The binder covers an exposed strand of a Caulobacteraceae hydroxymyristoyl-ACP dehydratase, along with the neighboring helices and loops. All structures and effects of sequence changes described here are computed, not measured.

Target sequence: MTKDQIARAIPHAGAMNLLHAVTGGDRDWIACTAVSHRDPANPLRHDGRLPSSAGAEYAAQAIALHAQLTGIEKEPRRGFLAVVNNLTWTRDRLDQVAGDLEVRAEQLAATGAALQYAITLVGDGQVLVMGELMVALERA

Starting 79-residue minibinder: MKKKKKFVIQVEITDPNTGAIYKVTAEVEEEDDVTTKTDNFTYKLKKADDGDGYYEIEITSNDTGDTYYLYISLFFFPR

Modelled complex:
Amino acid sequence: MTKDQIARAIPHAGAMNLLHAVTGGDRDWIACTAVSHRDPANPLRHDGRLPSSAGAEYAAQAIALHAQLTGIEKEPRRGFLAVVNNLTWTRDRLDQVAGDLEVRAEQLAATGAALQYAITLVGDGQVLVMGELMVALERA
Amino acid sequence: MKKKKKFVIQVEITDPNTGAIYKVTAEVEEEDDVTTKTDNFTYKLKKADDGDGYYEIEITSNDTGDTYYLYISLFFFPR
């Protein structure tokens, strides 16, 4: 699982590519690392602070990678994060996390119209963000 | 007038410090910024910096003034 695969799954590059590497996964889940929470140029910062609610976007990028790597989507289609459920966190800010982020997404369901995942971000030995995401798939 | 596709986004956030639940349904149009008010919340949706294809959702509780930010990217699944 390579940087080239990450770049293909996310439509823009540079600071908006939030993930660093894929560290594990199978048909049911993916784990990624991220270091961009420490980057002062991170485009998701507001007033210099990276709010923990941005963890949803980190997880959405991991989901896109998982879907690409597992071949769930066979046809080119647009997808977007359509539902964020039960999003919660244990800190207010991700930019204060000293270590790398671990981003985990576990697939709960996949249909022709939507992908549903349970997500977790971990850093400094602590669960930082939890929730459930649904990516809606645009029909051709 | 050119018309873009509308997307509906549903968000539920639970603030762990207060137990407050922020629940919002927002319409996203790719061309224009939108502010939507409900009885409990104000939602601002704007296109974040041009050319990148993502949106910022600012959710503000009308009762407390607490504000949360989400960023929503459009993905493309290439073959």
């Amino acid at each position: 699982m390579t940087k080239d695969q990450i770049a293909r799954a996310i439509p823009h590059a540079g600071a908006m590519n939030l993930l660093h590497a894929v560290t594990g996964g199978d048909r049911d889940w993916i784990a990624c690392t991220a270091v961009s929470h420490r980057d002062p140029a991170n485009p998701l910062r507001h007033d210099g602070r990276l709010p923990s609610s941005a963890g949803a976007e980190y997880a959405a990028q991991a989901i896109a990678l998982h879907a690409q790597l597992t071949g769930i989507e066979k046809e080119p289609r647009r997808g977007f994060l359509a539902v964020v459920n039960n999003l919660t966190w244990t800190r207010d800010r991700l930019d204060q996390v000293a270590g790398d982020l671990e981003v985990r997404a576990e697939q709960l369901a996949a249909t022709g119209a939507a992908l549903q995942y349970a997500i977790t971000l971990v850093g400094d030995g602590q669960v930082l963000v939890m929730g459930e995401l649904m990516v809606a798939l645009e029909r051709a | 007038m050119k018309k873009k596709k509308k997307f509906v986004i549903q968000v539920e956030i639970t603030d762990p410090n207060t137990g407050a639940i922020y629940k919002v349904t927002a319409e996203v149009e790719e061309e224009d910024d939108v502010t939507t008010k409900t009885d409990n919340f104000t939602y601002k949706l704007k296109k974040a910096d041009d050319g990148d294809g993502y949106y910022e959702i600012e959710i503000t509780s009308n009762d407390t003034g607490d504000t949360y930010y989400l960023y929503i990217s459009l993905f493309f699944f290439p073959r």

The binder's first strand pairs with the target backbone from A82 to L87. Its sixth strand lays F75 against target A60, A64 and F80, and F77 against target A64, A67 and L137. Each mutant is made from the running best, initially this design.

In models of the complex, the I13V/L70F/Y71K/F77L mutant binds less favorably than the running best. Previously, binder I13 met target L87 and W89, Y71 hydrogen-bonded to target L44, and F77 occupied a largely nonpolar patch. The replacements may weaken these contacts, but the mutant cannot be placed reliably.

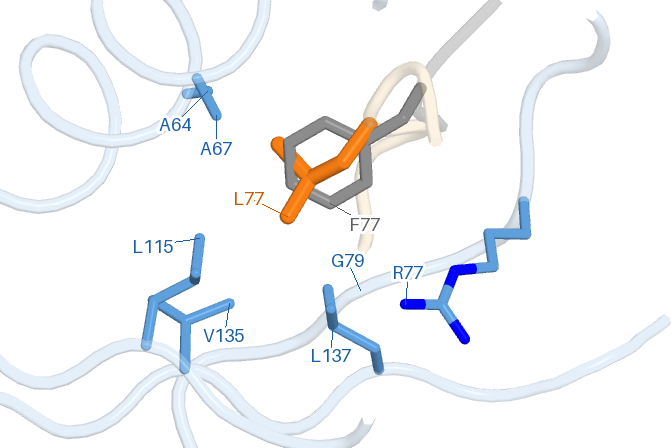
F77L near target A64, A67 and L137, with the old side chain gray, the new one orange and target residues blue. Only one of the repeated predictions is pictured each time, with dashes for its possible hydrogen bonds; the text counts only contacts that most of the models share.

With I9V/A48L/P78N, predicted binding improves, and this mutant becomes the running best. Binder P78 only grazed target Q68, whereas N78 hydrogen-bonds to Q68 and the target's E73 backbone. V9 remains peripheral and L48 has no stable contact, so the polar asparagine is the likeliest contributor, though it is not tested alone.

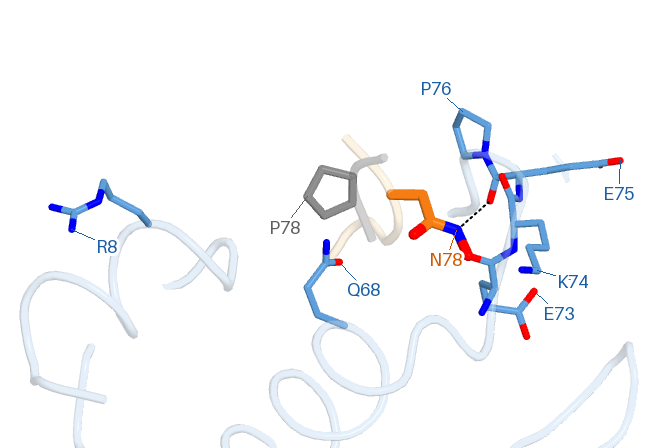
P78N beside target Q68, E73 and K74.

After E12N/Y54L/S73R/F76Y, the binder is expected to gain affinity, and all four changes carry forward. Where serine hydrogen-bonded to target H12, the longer, positive R73 forms a salt bridge with target E57 and pairs with the target's L81 backbone. Binder L54 trades target H12 for E57, N12 adds a hydrogen bond to target N85, and Y76 stays against target R78. Several changes may share the benefit.

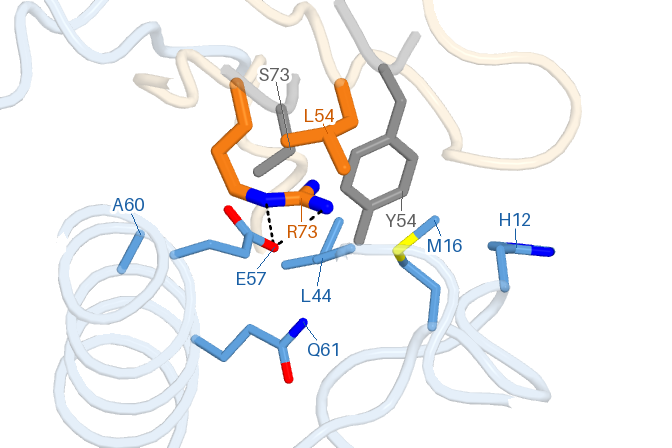
S73R and Y54L among target H12, M16 and E57.

The Q10K/V11I/L45S mutant is predicted to bind better and takes over as the running best. Binder K10 keeps the backbone bonds to target A82 and V84, I11 still rests on V84, and S45 has no stable target contact. Binder N12 shifts its hydrogen bonding at target N86, but nothing clearly explains the gain.

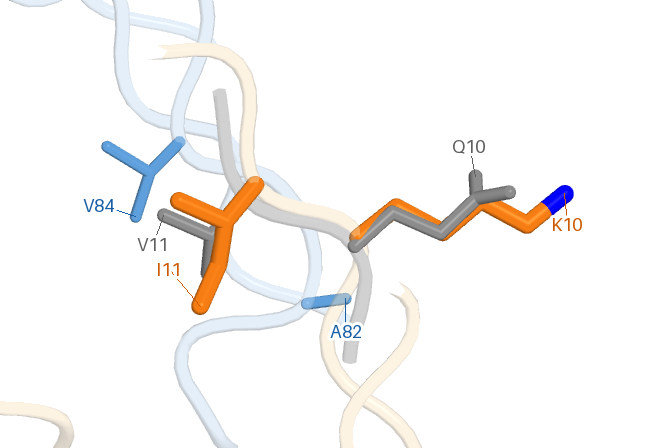
Q10K and V11I alongside target A82 and V84.

In the computed comparison, P16G/K37T/L74Q weakens binding. Glycine gives up most of the packing of binder P16 on target W89, while Q74 exchanges leucine's contacts with target R78 and F80 for a hydrogen bond to R78. Either loss of nonpolar contact could matter; binder position 37 lies off the interface.

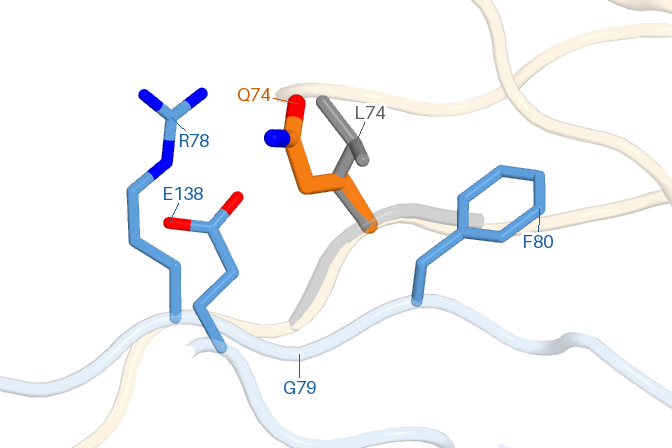
L74Q next to target R78 and F80.

When modelled with the target, Y69G/L70Y/F77W binds far less favorably than the running best. Glycine removes the binder ring that lay on target H46, and the other changes add bulk where L70 met target V84 and F77 met target A67 and L137. Without a dependable structure, the cause stays uncertain.

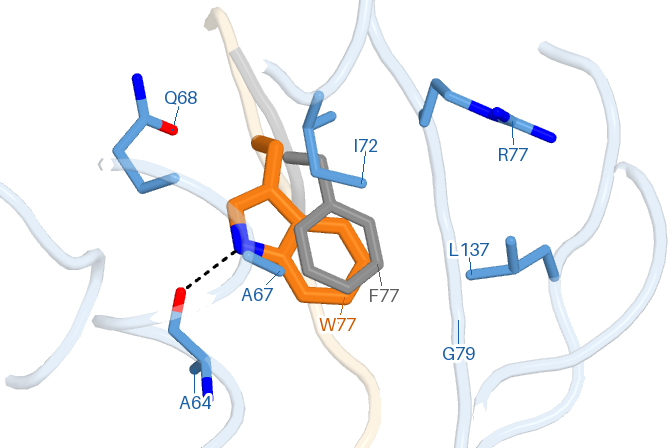
F77W near target A64, A67 and L137.

As for V8T/D52T/I59L, predicted binding gets better, making this the running best. In a binder loop, T52 settles against target H12, which aspartate only brushed, perhaps helped by threonine's methyl group. T8 stays marginal and L59 makes no lasting contact, although binder V9 now meets target A82 and Y71 meets target E57. No single change is isolated.

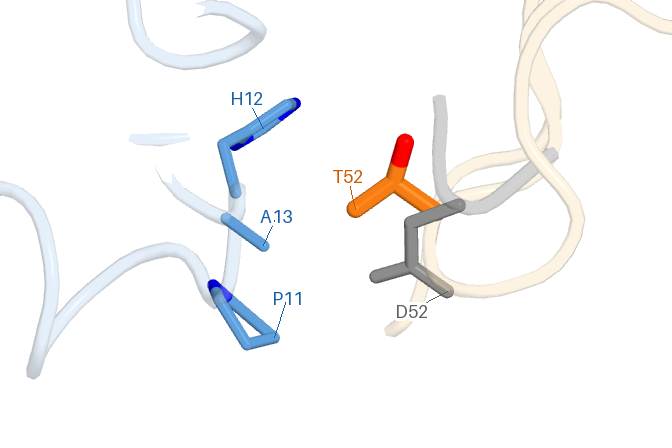
D52T beside target P11, H12 and A13.

After T52F/L54W/E56Y, the binder shows a large predicted loss in affinity. Binder position 52 moves from target H12 to A13, W54 takes up H12, and Y56 loses glutamate's hydrogen bond to target H46. Binder I72 and R73 also lose packing, suggesting that the added rings disturb the sixth strand.

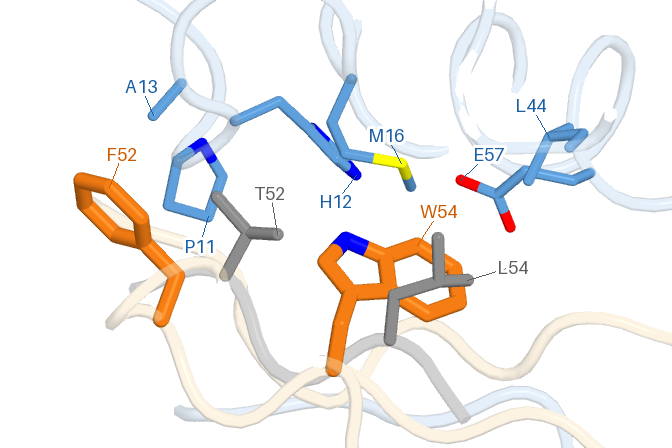
L54W and T52F among target H12, A13, M16 and E57.

The P16L/L54Y/F75Y mutant is predicted to bind much worse. Binder P16 had rested on target W89, L54 on target M16 and E57, and F75 in a pocket including target A60, A64 and V135. A hydroxyl may suit that nonpolar pocket poorly, but no reliable placement is available to confirm this.

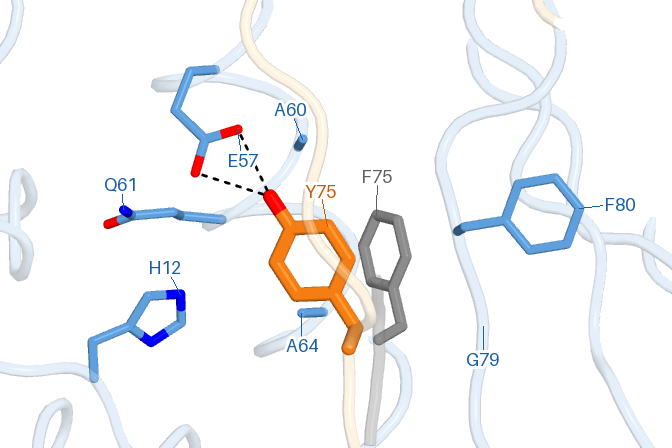
F75Y near target A60, A64 and F80.

The calculations indicate that N12E/F77I/N78P greatly weakens binding. The branched I77 keeps its backbone bond to target R77 but no longer reaches target A67 or L137. Binder P78 forfeits the hydrogen bonds to target Q68, E73 and E75, and E12 loses the one to target N85, so both packing and polar losses may contribute.

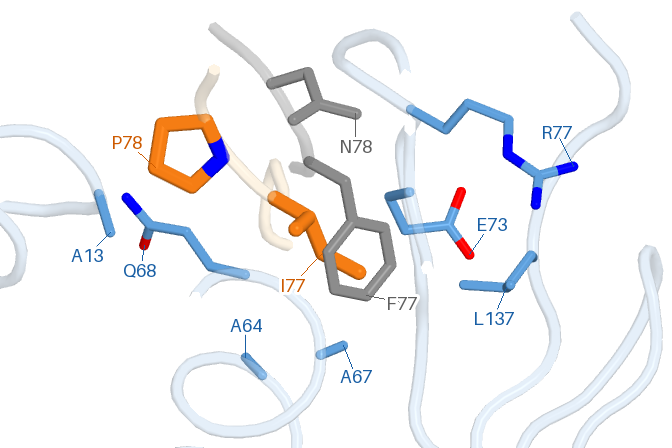
F77I and N78P beside target A67, Q68, E73 and L137.

In the modelled complex, I13L/E30Q/F75A/F77Y binds far less favorably than the running best. A75 retains its backbone bond to target G79 but loses the ring's packing, and neutral Q30 gives up a salt bridge with target R78. Binder Y77 shifts toward target A64 and V135, and L13 reaches target W89, apparently without compensating.

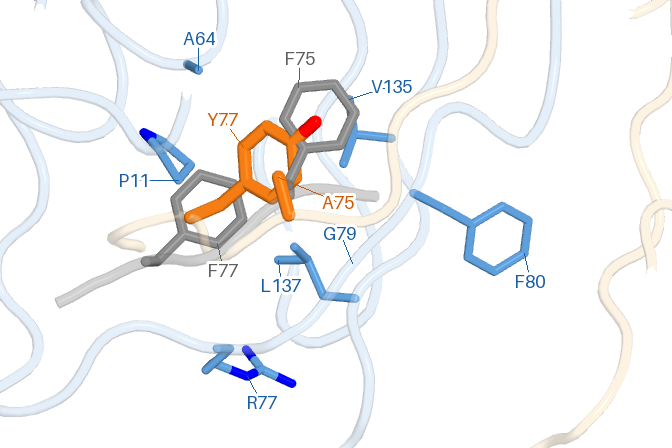
F77Y and F75A among target A64, G79, V135 and L137.

With N12K/P16G/R73S, predicted binding gets much worse. Binder S73 still hydrogen-bonds to target E57 but lacks arginine's charge and its packing against target H12, E57 and A60. K12 loses the bond to target N85, and G16 replaces packing on target W89 with a backbone bond. The lost salt bridge is one plausible cause.

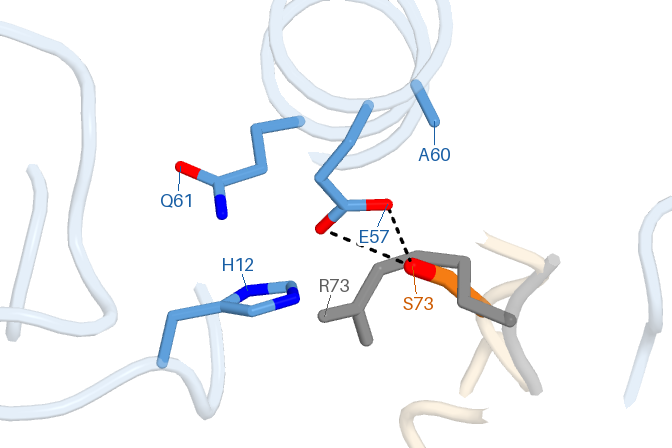
R73S near target H12, E57 and A60.

After D49M/Y76F/F77H, affinity is expected to fall sharply. Binder M49 and F76 keep their respective contacts with target M16 and R78. The more polar H77, however, leaves target A67 and L137, turns toward target P76 and loses the backbone bond to target R77, making it the leading suspect.

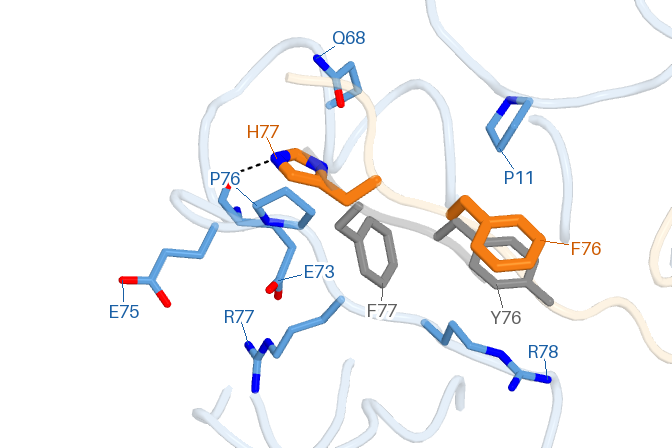
F77H and Y76F beside target E73, P76 and R78.

The F7V/P16W/Y68W mutant is computed to bind far worse. Binder V7 loses target F80 and W16 loses target W89, although W68 still touches W89. Binder N12 and I13 also give up contacts with target N86 and L87, suggesting that the first strand is dislodged.

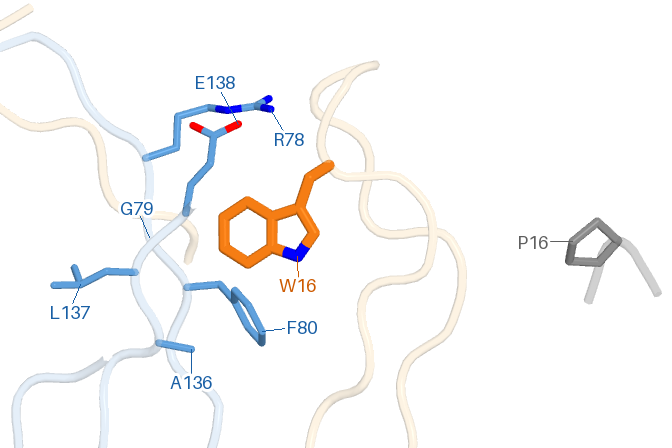
P16W, with the old binder laid onto the new pose, and target R78, F80 and L137.

In the calculations, F7L/Y76L/F77W markedly weakens binding. The binder's new leucines keep the contacts with target F80 and R78, and W77 retains target A67 and L137 while reaching target A64, Q68 and I72. Binder R73 and L74 lose some packing, but the contacts do not readily explain so large a drop.

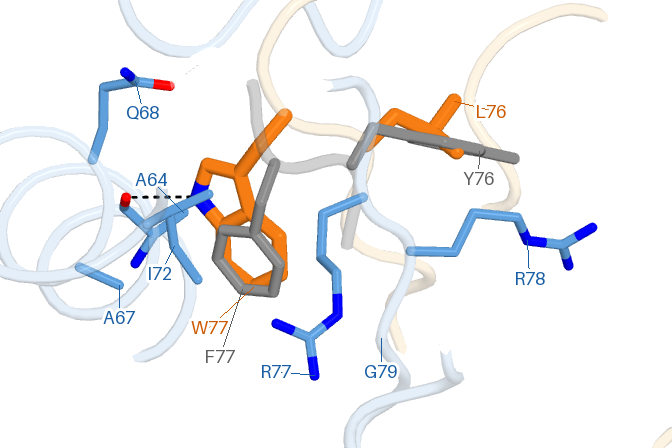
F77W and Y76L among target A64, A67, Q68 and R78.

Modelled against the target, K5I/P16G/N17V binds much less favorably than the running best. The binder loop loses P16's packing on target W89 and N17's hydrogen bond to target D92. Binder I5 now meets W89, and F7 pairs with target N86 and L87, implying that the first strand has slipped far out of register.

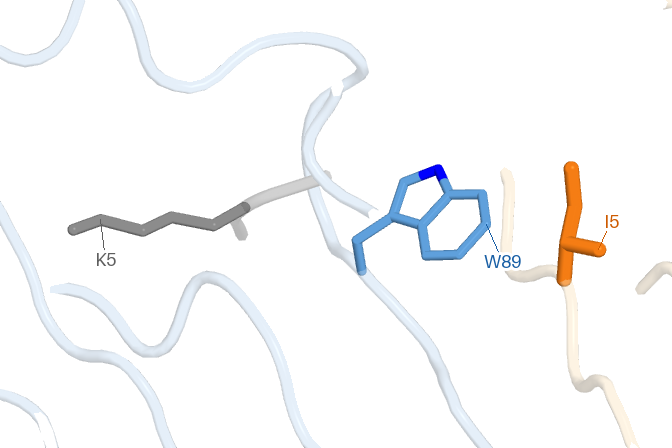
K5I and target W89, with the old binder laid onto the new pose.

For E56D/Y68W/L70V/R73K, predicted binding gets far worse. Although still positive, binder K73 touches only target H12, losing the salt bridge to target E57 and the backbone bond to target L81. The shorter D56 loses its bond to target H46. V70 stays marginal, and W68's broader contact around target W89 seems insufficient to offset these losses.

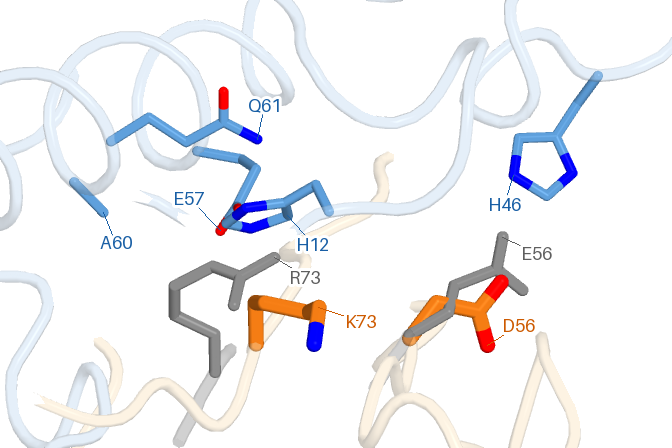
R73K and E56D near target H12, H46 and E57.

The overall best is the design reached with V8T/D52T/I59L, which also carries I9V, Q10K, V11I, E12N, L45S, A48L, Y54L, S73R, F76Y and P78N. It is predicted to bind far better than the start, with a confidently modelled interface.

Final sequence: MKKKKKFTVKINITDPNTGAIYKVTAEVEEEDDVTTKTDNFTYKSKKLDDGTGLYEIELTSNDTGDTYYLYIRLFYFNR

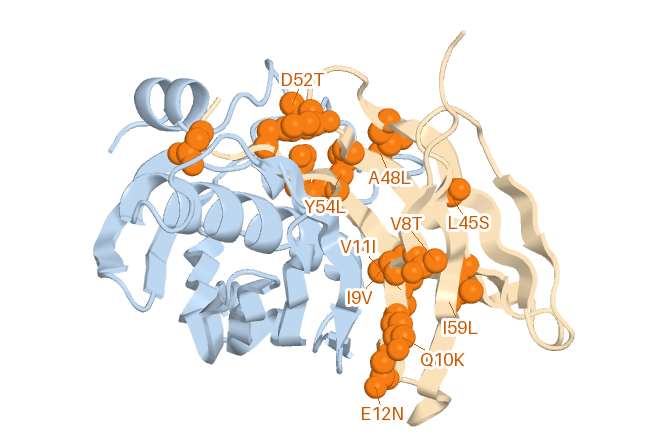
The whole final complex, with the target pale blue, the binder pale orange and side chains that differ from the start as orange spheres.

The predictions favor a binder that pairs backbones with the target through two strands: positions 10, 12 and 14 along target A82 to L87, and positions 73, 75 and 77 along target R77 to L81. They favor phenylalanine at binder 75 and 77 for the nonpolar surface around target A60, A64, A67 and L137, arginine at 73 opposite target E57, and hydrogen-bonding asparagines at 12 and 78. Binder P16 against target W89, modestly sized T52 and L54 near target H12 and M16, and E56 reaching target H46 complete the preferred interface.

Because changes always came in groups, these preferences are inferences. The predictions argue against replacing either phenylalanine, even with another aromatic, using serine or lysine at 73, removing P16, or loading binder positions 52 to 56 with large rings.